Mutating a nanobody against a WGR domain-containing protein

The target is a WGR domain-containing protein from Pseudomonadota, possibly a single domain of it: MLLWRWESEYRWYEAEILCDLFGDWLIVRRWGGLYSGRHGEKTEVVPDLLSGVAVLFAIDRERKTRKPPYKRL

The starting nanobody, numbered sequentially along its chain: QVQLQESGGGLVQAGGSLRLSCAASGYDGVFISMGWYRQAPGKEREFVAAIFDGGTTRYADSVKGRFTISRDNAKNTVYLQMNSLKPEDTAVYYCAATAILPGRLLDYWGQGTQVTVSS

In silico complex, binder last:
């Protein structure tokens, strides 16, 4: 399983590629404030592993262009 | 301790309908996916249907248009409405669910419920 995490000064973002027991590839996204106990979460199906990896790179590009920018850990 | 408990199986004539339920206990979160597999005697277990916490569904080709999967996230329960049943649908139906933790999956299986479709 692939899990990538990004943080900015006060916020975090995570994205994870998983394959469930039904054979479906999933992207799970979570986000929140670093000093908050609450977070958002969303799961989406992708066609295959390579599609999931492409999404991870797209998220990486998006996080790095935010203001303030996120850094991948 | 997480447990999945199926109900609703039984004997039905071809063309009939059954509704399977599977309730999860011992888990306070929302499963990322829930669904059904089935196994006929002498055959490998096969995928039937799955539903994700966002509502997206997927079906095996052999059941599309006849079976409908749904879930109630508040009850951690998944349902399988089976219409236009055929003798070929005769199998033990297993409920399955996946919970997700960072970096890993936790898979759970029910003990199965028998569905018998007579011709």
């Amino acid at each position: 399983m692939l899990l990538w995490r990004w943080e900015s000064e006060y916020r975090w973002y995570e994205a994870e590629i998983l394959c469930d027991l039904f054979g479906d590839w999933l992207i799970v996204r979570r986000w929140g404030g670093l000093y908050s106990g609450r977070h958002g979460e969303k799961t989406e199906v992708v066609p295959d592993l390579l599609s999931g990896v492409a999404v991870l790179f797209a998220i990486d590009r998006e996080r790095k262009t935010r203001k303030p920018p996120y850094k991948r850990l | 301790q997480v447990q999945l408990q199926e109900s609703g199986g039984g004997l039905v004539q071809a063309g009939g309908s059954l509704r399977l339920s599977c309730a999860a206990s011992g888990y306070d979160g929302v499963f990322i996916s829930m669904g059904w597999y089935r196994q006929a005697p002498g055959k490998e277990r096969e995928f039937v249907a799955a539903i994700f916490d966002g509502g997206t569904t997927r079906y095996a080709d052999s059941v599309k248009g006849r079976f409908t999967i749904s879930r109630d996230n508040a009850k951690n329960t998944v349902y399988l409405q089976m219409n236009s049943l055929k003798p070929e649908d005769t199998a033990v139906y297993y409920c399955a669910a996946t919970a997700i933790l960072p970096g890993r999956l936790l898979d759970y299986w029910g003990q199965g419920t028998q569905v018998t479709v007579s011709s």

All structures and binding outcomes here are predictions computed from models, not measurements.

Round 1 changes the binder by S33G in CDR1 and F52Y in CDR2, and predicted binding is enhanced. Ser33 hydrogen-bonds to target Asp20 and rests on target Phe22, whereas Gly33 only grazes Phe22. Tyr52 keeps the old ring's contacts with target Asp24, Leu26 and Val45 and adds hydrogen bonds to both aspartates. Its hydroxyl plausibly takes over from the serine's, though the two effects cannot be separated. This becomes the running best.

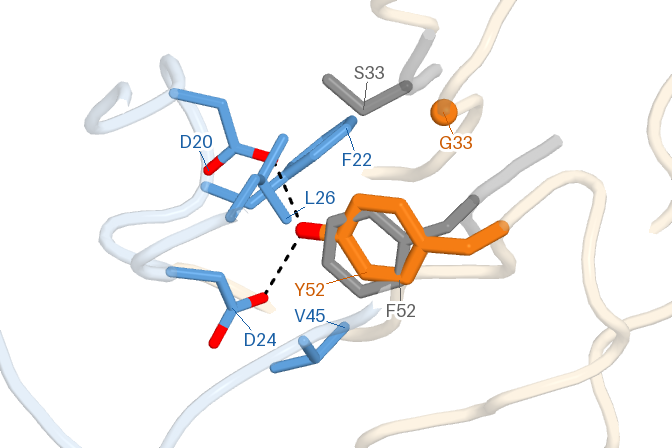
F52Y and S33G near target Asp20, Phe22 and Asp24, with old side chains gray, new ones orange and target residues blue. Only one of the repeated predictions is pictured each time, with dashes for its possible hydrogen bonds; the discussion ignores those that don't recur across predictions.

Round 2's Y52S and I100L variant is predicted to bind far less strongly. It has no reliable pose, so only the old contacts can be read: Tyr52 bonds to the target aspartates, and Ile100 in CDR3 lies against target Leu18 and Val28. Serine is probably too short to stand in for tyrosine. Neither mutation is kept.

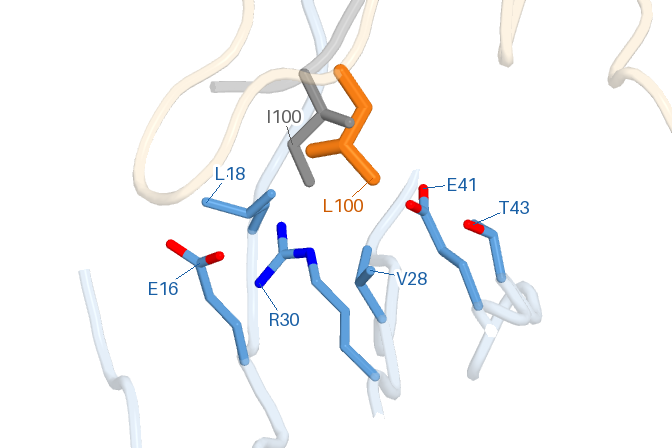
I100L near target Leu18, Val28 and Glu41.

Upon G35L and P102Q in round 3, the modelled complex forms much less readily. Gly35 in CDR1 skims target Phe22, and Pro102 in CDR3 skims target Glu16 and Arg30. Leucine may crowd Phe22, but the variant cannot be placed well enough to tell. The running best stands.

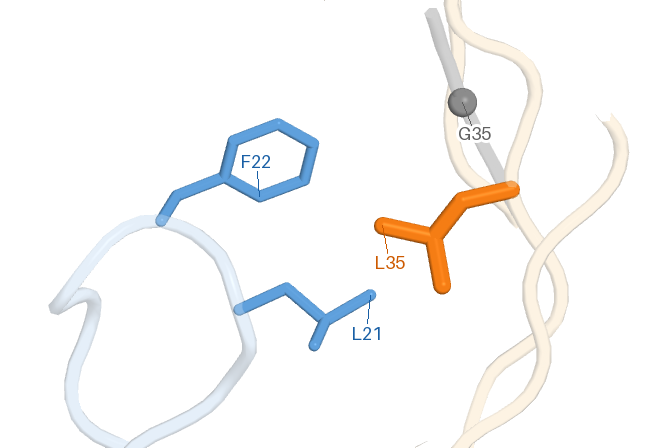
G35L beside target Leu21 and Phe22.

Round 4 introduces I32V, I100L and P102R, and computed binding improves. In CDR1, Ile32 only brushes target Leu26 and Thr43, while the smaller Val32 settles against Thr43. Leu100 keeps target Val28 and trades Leu18 for Glu41. Arg102 loses proline's faint contacts and finds no lasting partner. Elsewhere, binder Leu105 reaches target Leu26, and binder Gly103 loses a backbone hydrogen bond to target Glu16. A better fit of the aliphatic side chains may explain the gain. All three mutations carry forward.

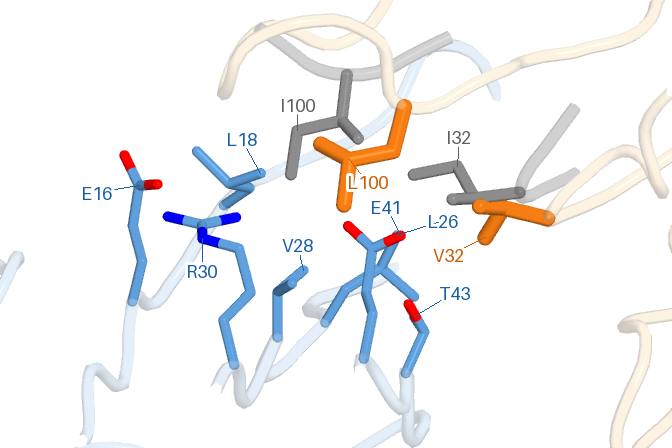
I100L and I32V near target Val28, Glu41 and Thr43.

Round 5's V32L and G33P variant is expected to bind far more weakly. Before the change, Val32 sits on target Thr43 and Gly33 lies just within reach of target Phe22. Afterward there is no dependable arrangement. Proline could distort the CDR1 backbone, or leucine could fit poorly. Both are dropped.

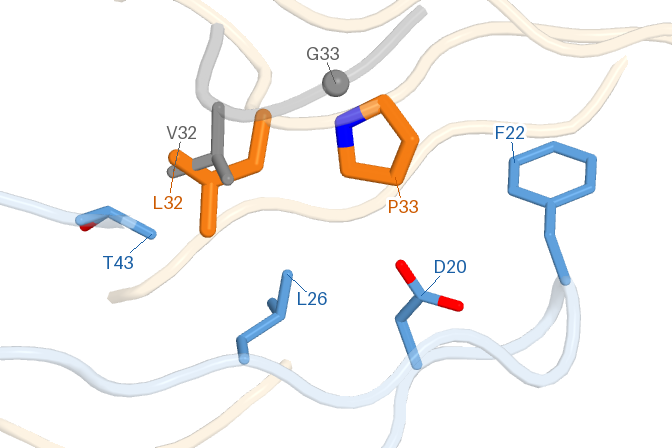
V32L and G33P near target Phe22, Leu26 and Thr43.

With Y52V and R58H in round 6, the complex is predicted to form much less readily, and its geometry is uncertain. Both original CDR2 residues engage target Asp24, Tyr52 by a hydrogen bond and Arg58 by a salt bridge, and Arg58 also bonds to the backbone of target Phe22. Valine has no hydroxyl, and histidine is shorter than arginine and mostly neutral, so this acidic patch likely loses its partners. The running best is unchanged.

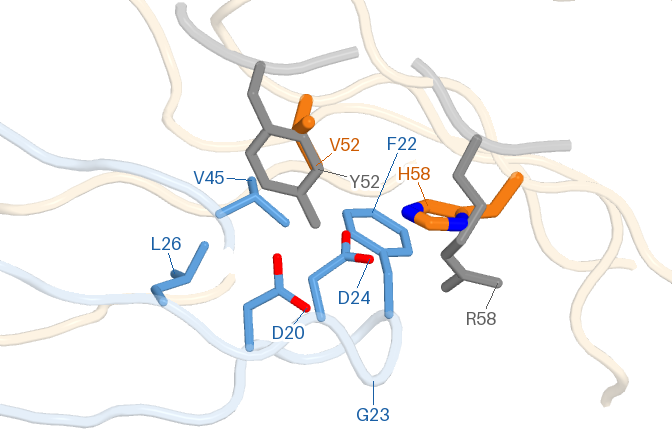
Y52V and R58H near target Asp20, Phe22 and Asp24.

Round 7 alters CDR3 by T98I and L101I, and stronger predicted binding follows. Thr98 touches only target Leu21, while Ile98 spans Asp20, Leu21 and Phe22, suggesting that a larger nonpolar side chain suits this hydrophobic loop. Binder position 101 has no stable contact with either side chain. Binder Tyr37 gains packing against target Leu21, Leu100 reaches target Lys42, and the Gly103 backbone bonds to target Glu41. Tyr52 stops packing against target Asp20 but keeps the hydrogen bond. Both mutations join the running best.

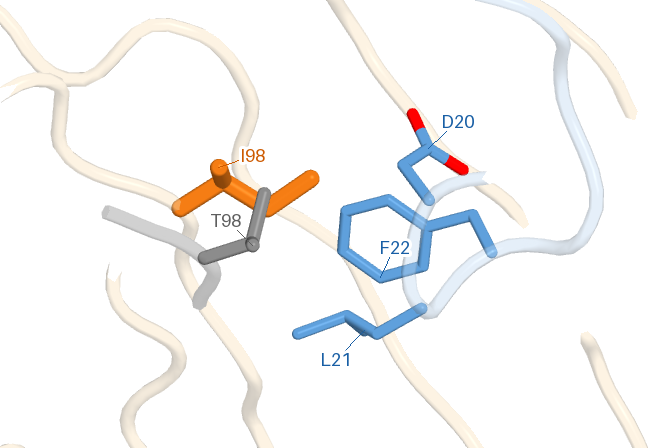
T98I beside target Asp20, Leu21 and Phe22.

Round 8's V32I and I98T variant is predicted to bind less strongly. Ile32 meets target Thr43 as valine does, but Thr98 retains only target Leu21, giving up Asp20 and Phe22. The contacts just gained by binder Tyr37, Leu100 and Gly103 disappear, although Leu105 picks up target Asp20. This fits a role for Ile98 without isolating it. Neither reversion is kept.

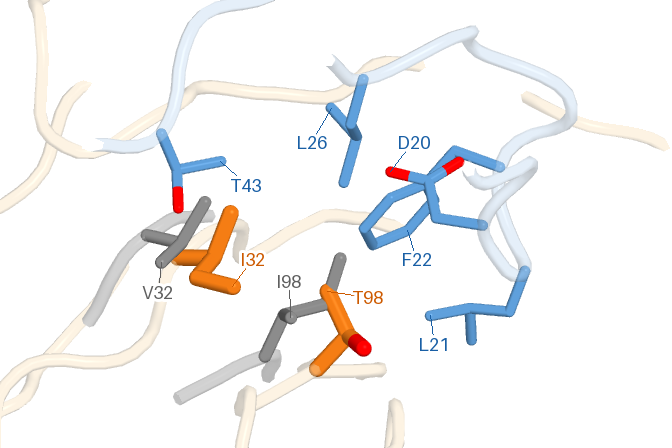
I98T and V32I near target Leu21, Phe22 and Thr43.

Upon V32I and G54D in round 9, the modelled complex forms less readily. Ile32 still meets target Thr43, and Asp54 in CDR2 grazes target Val45, where glycine has no consistent contact. As in round 8, binder Leu105 gains target Asp20, while Tyr37 and Leu100 lose their packing with target Leu21 and Lys42. Gly103 also loses a bond to target Arg30. The shared shifts cast suspicion on Ile32, though added negative charge may matter too. Both mutations are discarded.

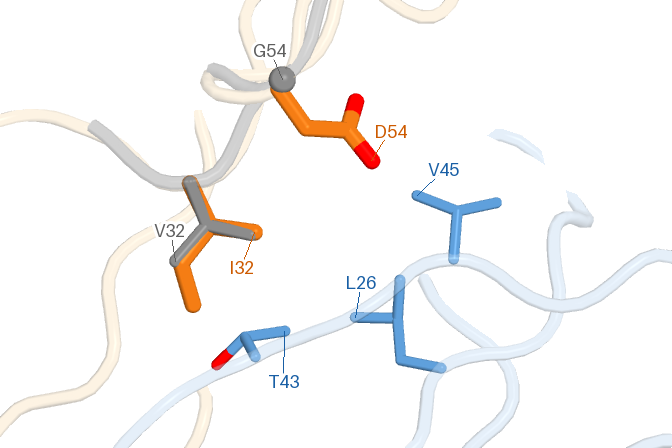
V32I and G54D near target Leu26, Thr43 and Val45.

Round 10 changes the binder by M34L and Y52I, and predicted binding is severely impaired, with no trustworthy pose. Met34 in CDR1 hardly reaches target Phe22, so the loss of Tyr52's bonds to the target aspartates seems the likelier cause. The running best stays.

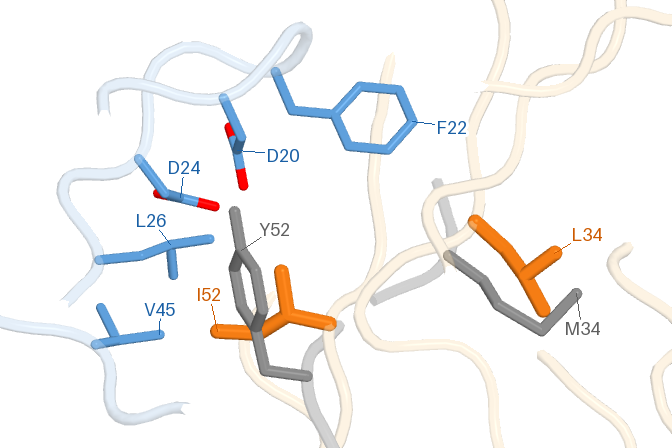
Y52I and M34L near target Asp20, Phe22 and Asp24.

Round 11's Y52L and A96I variant is expected to bind far less strongly, and its placement is unresolved. Leucine cannot supply tyrosine's hydrogen bonds. Ala96 in CDR3 already nestles against target Leu21 and Phe22, where isoleucine may be too bulky. Neither mutation carries forward.

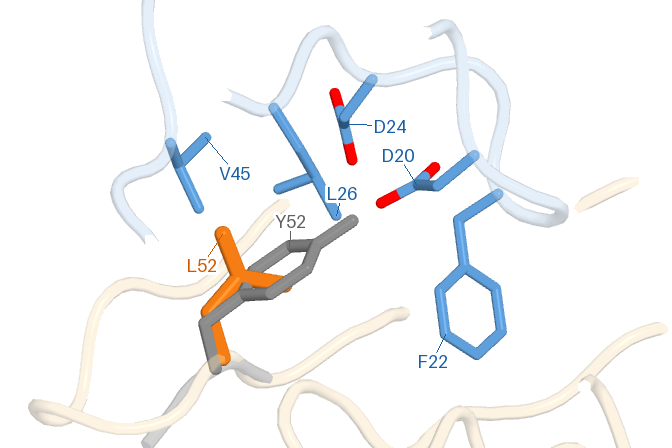
Y52L near target Asp20 and Asp24, with the variant laid onto the earlier design's pose.

With D28T and D53E in round 12, the complex is computed to form about as readily. Position 28 in CDR1 has no regular target partner before or after, and Glu53 in CDR2 loses only aspartate's glancing touch on target Thr43. Both sites appear peripheral, and the running best is retained.

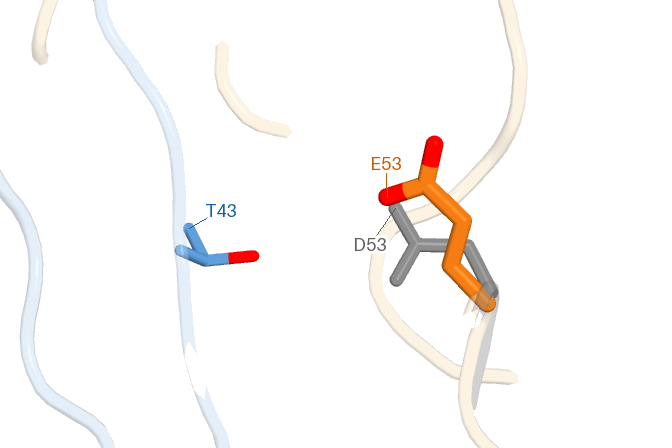
D53E near target Thr43.

Round 13 brings D28S and Y52F, and predicted binding falls sharply, leaving no credible pose. Binder Asp28 makes no firm contact and tolerates threonine in round 12, which points toward the missing tyrosine hydroxyl. The starting design does dock with Phe52, but it also has Ser33 to bond with target Asp20, and this variant has neither hydroxyl. It is set aside.

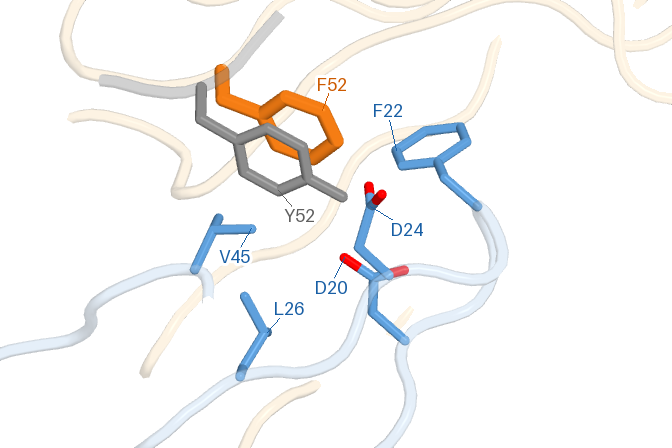
Y52F near target Asp20, Asp24 and Val45.

Round 14's V32I, G33S and Y52S variant is predicted to bind much more weakly. Ile32 adds target Leu26 to Thr43, and Ser33 sits more fully on target Phe22 than glycine does, without regaining its bond to Asp20. Ser52 merely brushes target Val45, leaving both aspartate bonds unmade, which is probably the main cost. Binder Tyr37, Arg58 and Leu100 also lose packing. The running best holds.

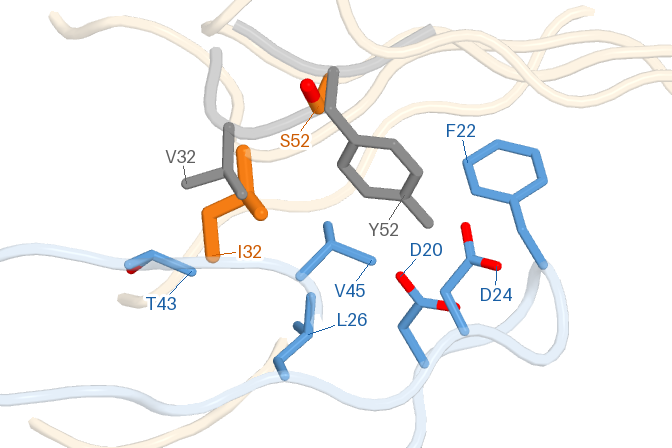
Y52S and V32I near target Asp20, Asp24, Thr43 and Val45.

Upon Y52F and I98D in round 15, the modelled complex forms far less readily and has no well-defined pose. Phe52 lacks the hydroxyl that bonds to the target aspartates, and Asp98 puts a negative charge where isoleucine covers target Asp20, Leu21 and Phe22. Either could be harmful, and neither is kept.

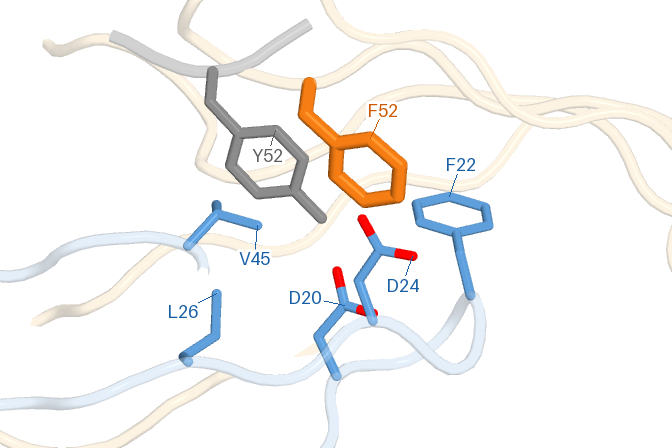
Y52F with target Asp20, Phe22, Asp24 and Leu26.

Round 16 changes the binder by V32I and Y52S, and a large loss of predicted binding follows. The new contacts cannot be assigned. Val32's fit on target Thr43 may be disturbed, but the drop exceeds those of rounds 8 and 9, again implicating the loss of Tyr52. The variant is dropped.

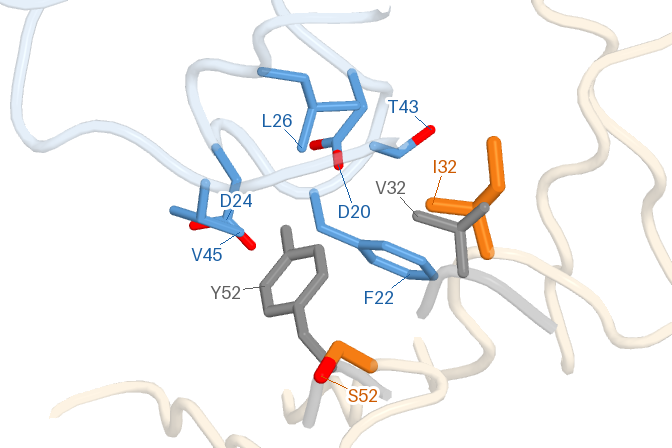
Y52S and V32I with target Asp20, Asp24, Leu26 and Thr43.

The best design overall comes from round 7 and carries I32V, S33G, F52Y, T98I, I100L, L101I and P102R. It is predicted to bind far better than the start, with moderate confidence in its interface.

Its sequence is: QVQLQESGGGLVQAGGSLRLSCAASGYDGVFVGMGWYRQAPGKEREFVAAIYDGGTTRYADSVKGRFTISRDNAKNTVYLQMNSLKPEDTAVYYCAAIALIRGRLLDYWGQGTQVTVSS

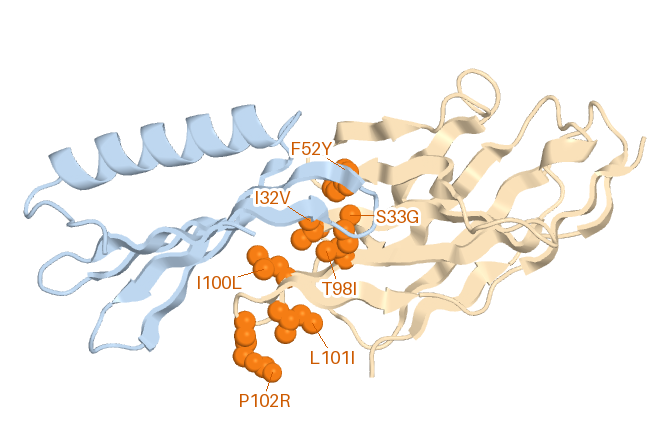
The final complex, with the target pale blue, the binder pale orange and side chains that differ from the start as orange spheres.

The predictions favor a binder that surrounds the target's Leu21 and Phe22 loop with nonpolar surface, here from framework Tyr37, Phe47 and Trp109, small Ala50 and Ala96, and Ile98. For the flanking target Asp20 and Asp24 they favor hydrogen-bond donors with reach: Tyr52 for both, and positively charged Arg58 for Asp24. Aliphatic Val32, Leu100 and Leu105 cover the target's strands, while the binder's Gly103 backbone bonds to target Arg30 and Glu41.

Above all, the predictions argue against replacing Tyr52, since every variant that does so fares far worse. More tentatively, because mutations always come in combination, they disfavor extra bulk at binder positions 32, 35 and 96, proline at 33, histidine at 58, and a polar or acidic side chain at 98.